Q: The target is a DUF302 domain-containing protein from a Bdellovibrionales bacterium, possibly a single domain of it: MKLLLTLLVAGMFNAPTAWSAAGLVSVASQNDVQRTVDLLKQKAKTFGFEVVLVLDNASKTKDKKHGKLLLLDNPKHEWPLLSKSDTIGVDLPLKVLTFADKEGQVWMTYMDPRSIAARHNVSDSDEAEKLADALSSLTLVAATGKRQN

The starting binder is a nanobody: QVQLVESGGGSVQAGGSLRLSCVASGDTSSIRVYGWFRQAPGKEREGVAALGKRTGITYYADSVKGRFTVSLDNAKNTVYLQMNSLKPEDTALYYCAAAGLTRGPSGGYLLITYWGQGTQVTVSA

Predicted complex (target, then binder):
Amino acid sequence: MKLLLTLLVAGMFNAPTAWSAAGLVSVASQNDVQRTVDLLKQKAKTFGFEVVLVLDNASKTKDKKHGKLLLLDNPKHEWPLLSKSDTIGVDLPLKVLTFADKEGQVWMTYMDPRSIAARHNVSDSDEAEKLADALSSLTLVAATGKRQN
Amino acid sequence: QVQLVESGGGSVQAGGSLRLSCVASGDTSSIRVYGWFRQAPGKEREGVAALGKRTGITYYADSVKGRFTVSLDNAKNTVYLQMNSLKPEDTALYYCAAAGLTRGPSGGYLLITYWGQGTQVTVSA
Repeated sequence: MKLLLTLLVAGMFNAPTAWSAAGLVSVASQNDVQRTVDLLKQKAKTFGFEVVLVLDNASKTKDKKHGKLLLLDNPKHEWPLLSKSDTIGVDLPLKVLTFADKEGQVWMTYMDPRSIAARHNVSDSDEAEKLADALSSLTLVAATGKRQN
Repeated sequence: QVQLVESGGGSVQAGGSLRLSCVASGDTSSIRVYGWFRQAPGKEREGVAALGKRTGITYYADSVKGRFTVSLDNAKNTVYLQMNSLKPEDTALYYCAAAGLTRGPSGGYLLITYWGQGTQVTVSA
């Protein structure tokens, strides 16, 4: 009886609530919003992305500060994911939100492609790993502005 | 915390080669991506190459494709930049970078970028 209760508690700690709610990755940018977005657009192709759409006013803040949402298509790694799940298309193409917080710090935020794949029960996805590495590399480049000399 | 230490910079004539090294230490298991950046006098810093730590996939700026190769020795936590057919335009301070995941507020993740101090590459005509 006590062993069964222990297994139930362990199972509950492994419940997907924490993972499904915490799939976001945030990247601090050294650049302002416009420069960050310009670098994302300029460098997207180097990392296998095409910019499909840029939406202004995608961040909703009290002061109506504007965010920009980029939709990034990568058919090479997204088409295999689309073929494995009838529902994963709700989370593709990938999206990067760029915004300034109340302290003026600029962020890029995106849903981790690994979390996207897991949400749609696409296990062992090399394609999600490749998309995650490409996003991490692109956002690293876009976050990097002038280094203090 | 991740520390990055570059080495291998120096002076070379056009057409020559150099190999840069970057040793990562600390919480290296958190690293997702290594990158090389450069900054020439009077220019903005630019990305030169990147490498996904898990996938091994490499990315290059158009200006260095075919001449530069980034690689990783995971056992040594060392990333390399092999620079061949060097041109005077490659003269710059070269930086190693690493981007690693850490736990952020509200249950999300932060991708934190760590930087080396830079190593000078000078290519004379």

How does it sit?

A: Every structure and outcome here is a computational prediction, judged at the interface, and none is measured. Numbering runs sequentially along each chain, not by an antibody scheme.

The binder's CDR3 lies along a target strand, where Y109 and L111 make backbone hydrogen bonds with target L24 and S26. CDR1 and CDR2 meet the target helix running from E129, and binder Y59 nestles among target T46, F47, A134 and S137. Framework F37 and W115 cover the hydrophobic patch around target L140, V141 and T144.

Q: What happens with R32Q in CDR1 and L110N in CDR3?

A: The pair is predicted to be tolerated, without gain, so the starting design remains the incumbent. Glutamine replaces a positive charge near target R114 with a hydrogen bond to it, while asparagine gives up most of leucine's packing on target W107. A benefit and a cost may be cancelling.

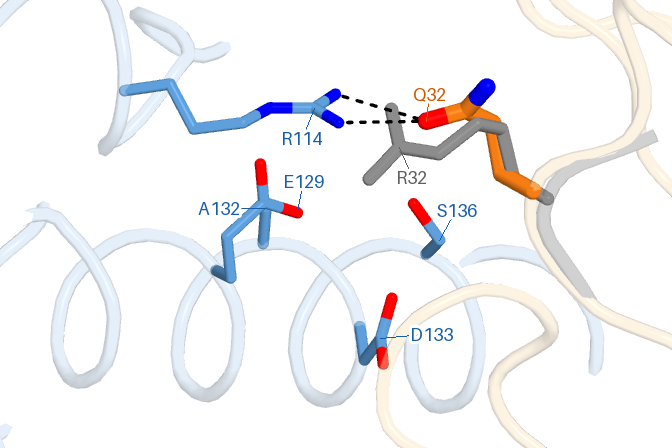
R32Q near target R114 and D133, with the old side chain gray, the new one orange and target residues blue. These views use one predicted model apiece and draw its polar contacts as dashes; the text goes by what most predictions agree on, which may be fewer bonds.

Q: And R32Q with Y59L, in CDR2?

A: This mutant ranks far worse and is dropped. The model finds no reliable placement for it, so there are no new contacts to read. Since R32Q was just tolerated, suspicion falls on losing the tyrosine, whose broad ring spans target T46, F47, A134 and S137.

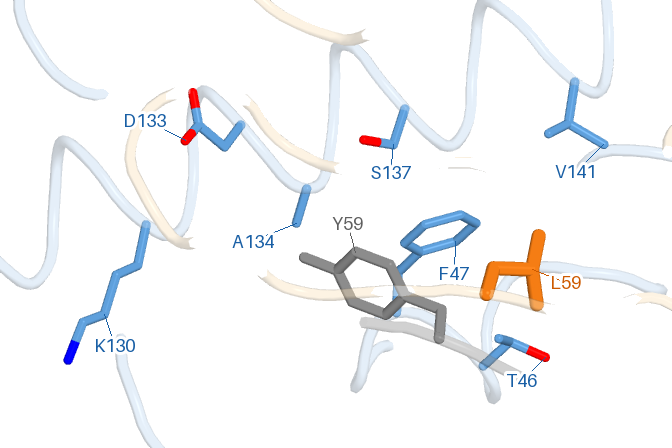
Y59L with target T46, F47, A134 and S137.

Q: What about G52P and Y59R, both in CDR2?

A: The calculation strongly disfavors them, and the incumbent stands. Arginine still lies against target T46 and F47, and hydrogen-bonds to the T46 backbone, but loses target A134 and S137. A flexible, charged chain is probably a poor stand-in for the ring. Proline adds packing on target D133 but also restricts the loop's backbone, so it may share the blame.

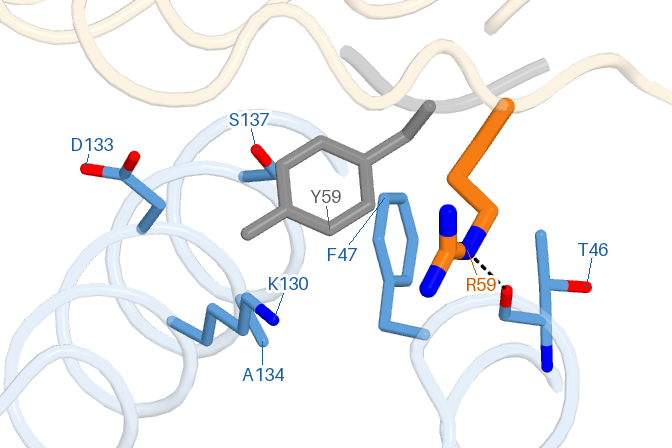
Y59R with target T46, F47, A134 and S137.

Q: How do A99F and L111M fare in CDR3?

A: By the model, this mutant is much less likely to bind, and it is set aside. Phenylalanine rests on target L140, which alanine only grazed, but binder T113 loses its own contact there. Methionine keeps the backbone bond to target S26 and the packing on V27, yet leaves S136. The larger ring may crowd its neighbors, though the two effects cannot be separated.

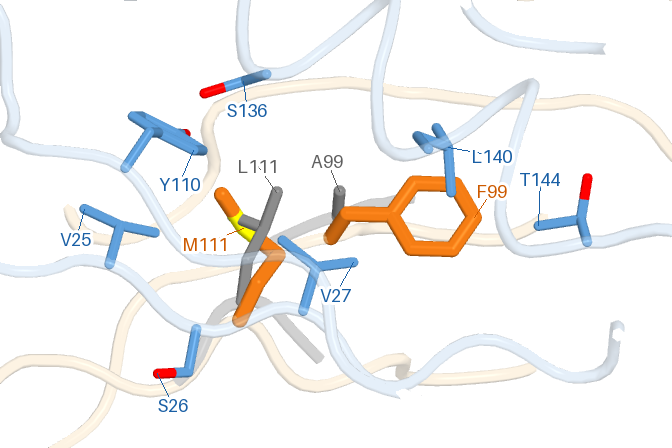
L111M and A99F with target S26, V27, S136 and L140.

Q: Y59G together with L111I?

A: It ranks worse, and neither is kept. Glycine has no side chain to fill the tyrosine's site and scarcely reaches target T46 and F47. Isoleucine retains the strand pairing but trades target S136 for V25. Either loss could matter, and the contacts do not explain why this mutant suffers less than the one with leucine at 59.

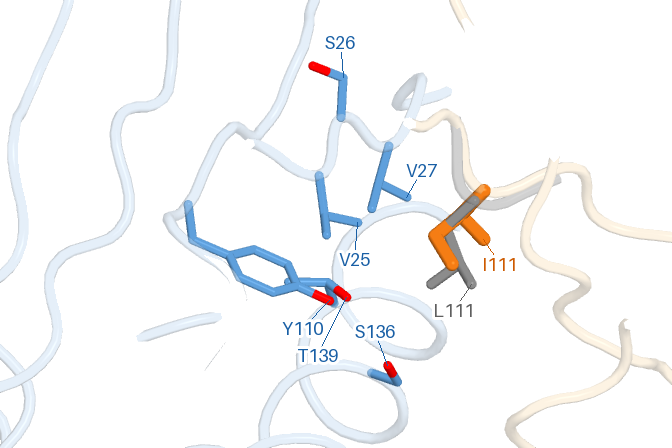
L111I with target V25, S26, V27 and S136.

Q: What of S106N and Y109Q, in CDR3?

A: These are predicted to be advantageous, and the mutant becomes the incumbent. Serine had no stable contact, whereas N106 lies against target W19 and forms a backbone hydrogen bond with A21. Q109 gives up the tyrosine's packing on target V25 but keeps its backbone bonds to L24 and S26. The likely benefit is a longer run of backbone contact, reaching into the target's loop, though neither substitution can claim it alone.

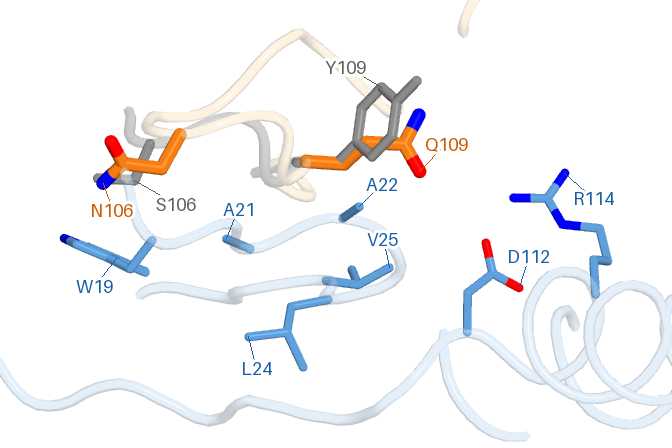
Y109Q and S106N with target W19, A21, L24 and V25.

Q: On that background, what does R32Q do with T113I in CDR3?

A: The mutant ranks better and takes over as incumbent. Here R32 had a salt bridge with target D133 but still sat near the like charge of R114. Glutamine gives up both and hydrogen-bonds to R114. Position 113 touches target L140 before and after, and isoleucine plausibly suits that nonpolar neighbor better than threonine does. Either substitution, or both, could be responsible.

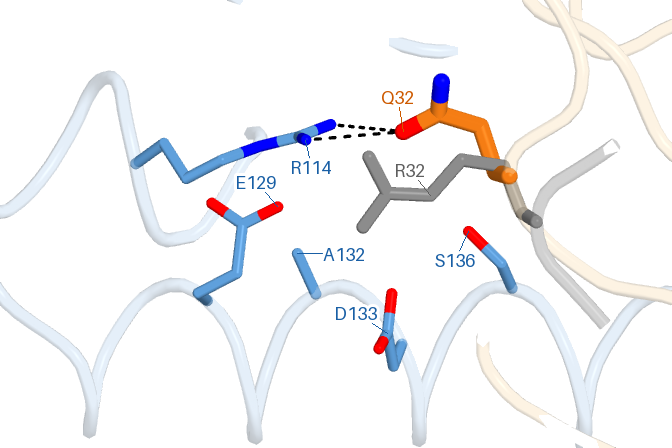
R32Q with target R114, D133 and S136.

Q: And the CDR3 neighbors L110N and L111Y?

A: They are predicted to be very damaging, so the incumbent stays. Asparagine again slips almost free of target W107. Tyrosine keeps the leucine's contacts with target S26, V27 and S136, adding packing on V25 and a hydrogen bond to S136. Those additions do not explain the drop, but L110N was tolerated in an earlier pair, which casts some suspicion on the tyrosine.

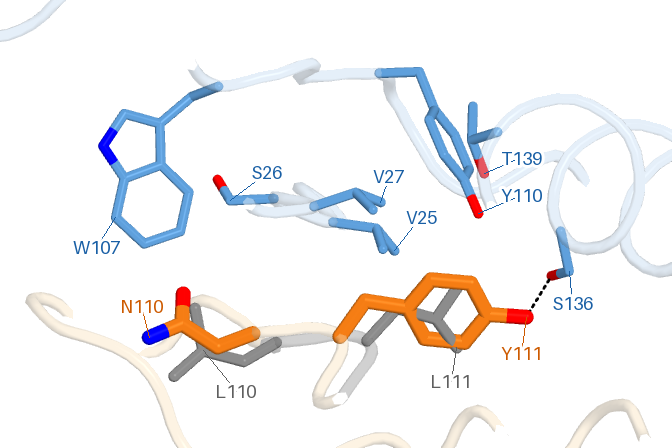
L111Y and L110N with target V25, V27, W107 and S136.

Q: What if L111Y comes with L101F, also in CDR3?

A: The calculation disfavors this too, and it is not carried forward. Phenylalanine sits on target V25 just as leucine did. Tyrosine keeps the old contacts, extends to target L140 and hydrogen-bonds to the S136 backbone. Its ring may be too bulky for the space between the target's strand and helix.

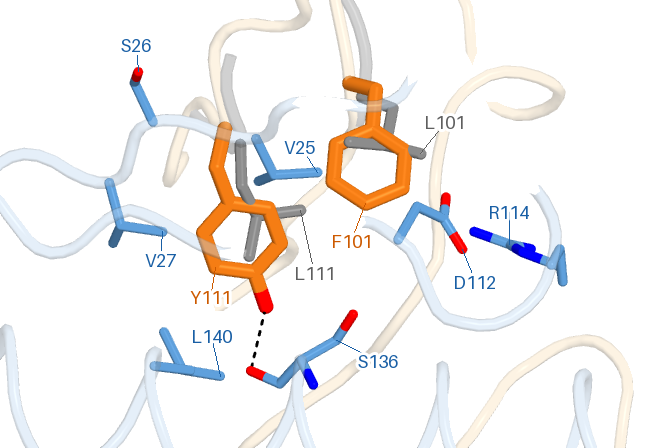
L111Y and L101F with target V25, V27, S136 and L140.

Q: And L111Y with K53R in CDR2?

A: This mutant ranks worse and is also left behind. Lysine only brushed target D133, and arginine has no lasting contact. Tyrosine again reaches target L140 and the S136 backbone. It has now accompanied a decline with each of its partners, which suggests a poor fit despite the added contacts.

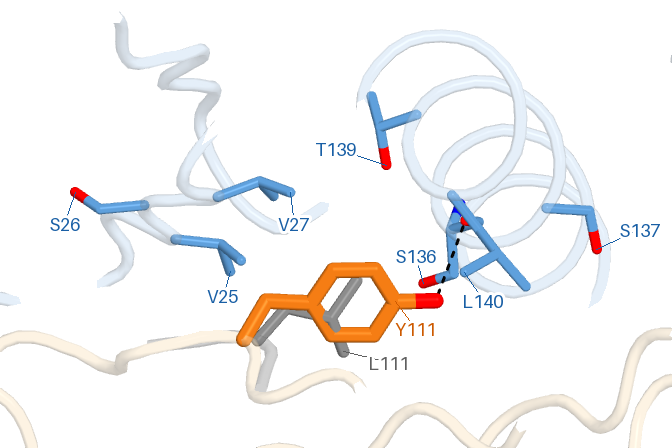
L111Y with target V27, S136 and L140.

Q: What do T28I in CDR1 and G100S in CDR3 do?

A: The ranking is essentially unchanged, as is the incumbent. Neither position holds a contact with the target before or after, so there is probably little to win or lose. Elsewhere, binder R45 comes near the like charge of target R147, with no evident cost.

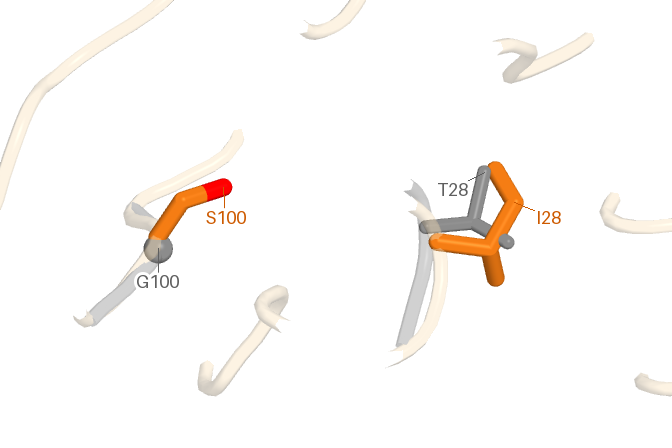
T28I and G100S, with no target residue close enough to be drawn.

Q: How about A50S with K53R, in CDR2?

A: By the model, this mutant is more likely to bind, and it is the new incumbent. Alanine only skimmed target F47 and S137, while serine's hydroxyl can hydrogen-bond to S137. Arginine again makes no lasting contact, so serine is the likelier contributor, though it is not isolated. Neighbors shift too: binder V33 and Y59 leave target S137, and binder Q32 gains a hydrogen bond to target D133.

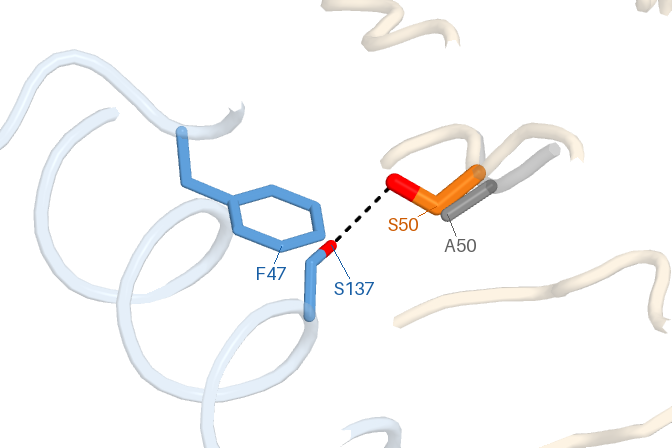
A50S with target F47 and S137.

Q: T55F in CDR2 with I113E in CDR3?

A: It ranks far worse and is discarded. The binder adopts a different pose. Phenylalanine keeps the packing on target E129 and K130 and adds D126, but cannot supply threonine's hydrogen bond to D133. Glutamate loses target L140, a nonpolar neighbor with nothing to offer a charge. Either mismatch might unseat the binder.

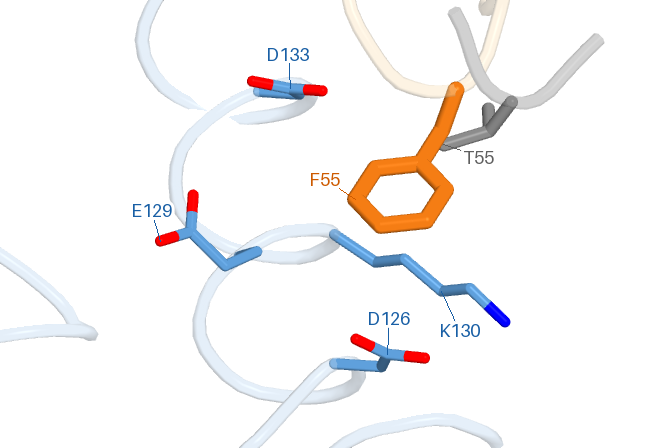
T55F with target D126, E129, K130 and D133.

Q: What about reverting with N106S while adding G107N next to it?

A: That is predicted to be tolerated but no better, so the incumbent is retained. Serine keeps the backbone bond with target A21, and swaps packing on W19 for a hydrogen bond to its backbone and contact with S20. N107 settles against target A22, which glycine hardly touched. Asparagine at 106 thus appears dispensable in this setting, perhaps because the main chain does much of the work.

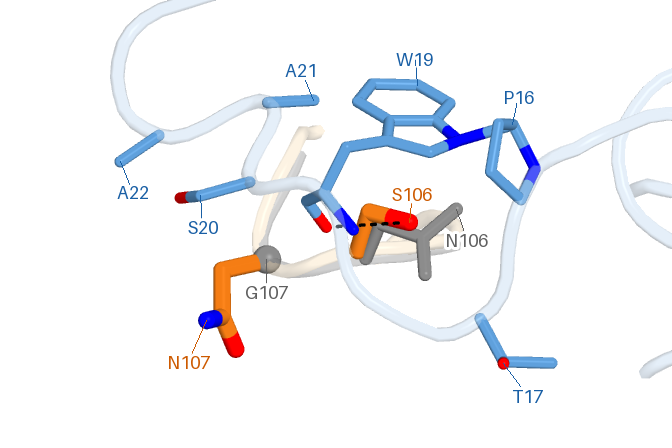
N106S and G107N with target W19, S20, A21 and A22.

Q: And S50T in CDR2 with A97T in CDR3?

A: The calculation is indifferent, and neither is adopted. T50 preserves the hydrogen bond to target S137 and adds some packing there, consistent with a small hydroxyl side chain suiting this site. T97, like alanine, only grazes target L140. Binder R45 loses its contacts with target T144, G145 and K146, which may offset any gain.

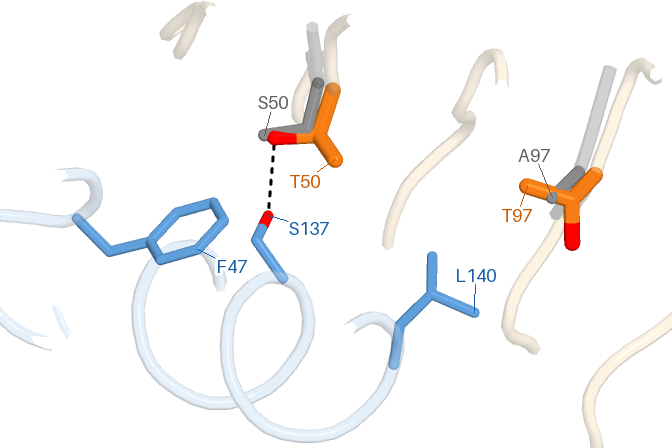
S50T and A97T with target F47, S137 and L140.

Q: What do V33Y in CDR1 and Q109L in CDR3 bring?

A: They are predicted to be severely damaging, and the incumbent holds. Tyrosine keeps valine's packing on target D133 and S136 and adds hydrogen bonds to A132 and D133, but binder Q32 loses its hold on D133 and S136. Leucine keeps the strand pairing and regains target V25. Crowding by the ring is a plausible cause, though the leucine cannot be cleared.

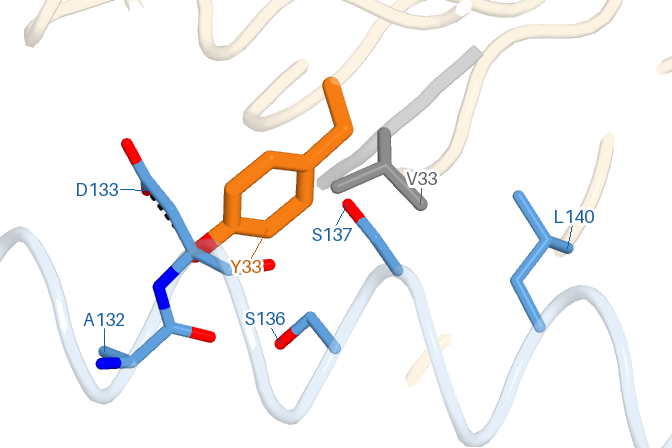
V33Y with target A132, D133 and S136.

Q: Which design is best overall?

A: The one carrying R32Q, A50S, K53R, S106N, Y109Q and T113I. It ranks far better than the start, and its interface is predicted with confidence: QVQLVESGGGSVQAGGSLRLSCVASGDTSSIQVYGWFRQAPGKEREGVASLGRRTGITYYADSVKGRFTVSLDNAKNTVYLQMNSLKPEDTALYYCAAAGLTRGPNGGQLLIIYWGQGTQVTVSA

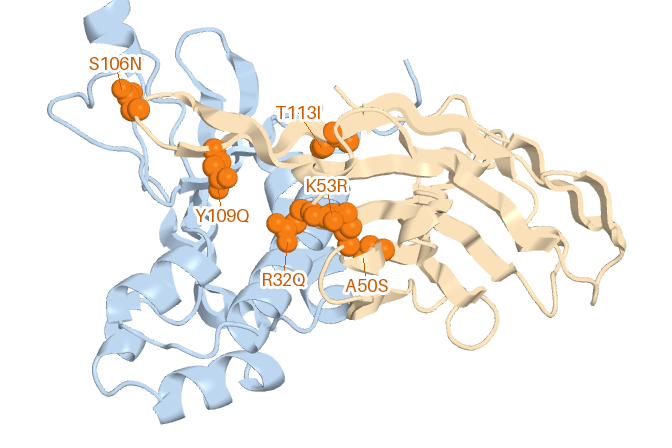
The final complex, with the target pale blue, the binder pale orange and side chains that differ from the start as orange spheres.

Q: What does this target want from a binder?

A: The predictions favor a CDR3 whose backbone pairs with target L24 and S26, through binder positions 109 and 111, and continues to target A21 through 106. They favor leucine at 111 against target V27 and S136, tyrosine at 59 against target F47 and A134, and nonpolar cover for the patch around target L140 and T144 from binder F37, I113 and W115.

Along the helix they favor modest polar side chains: glutamine at 32 between target R114 and D133, serine or threonine at 50 for target S137, and threonine at 55 for target D133. Binder R54 and E44, never varied, form salt bridges with target E129 and R35.

The changes to avoid, though each was assessed only in a pair, are replacing Y59 or L111, putting a negative charge at 113, and introducing large rings at 33, 55 or 99. Extra contacts alone do not earn a better prediction here, probably because a side chain must also leave room for its neighbors.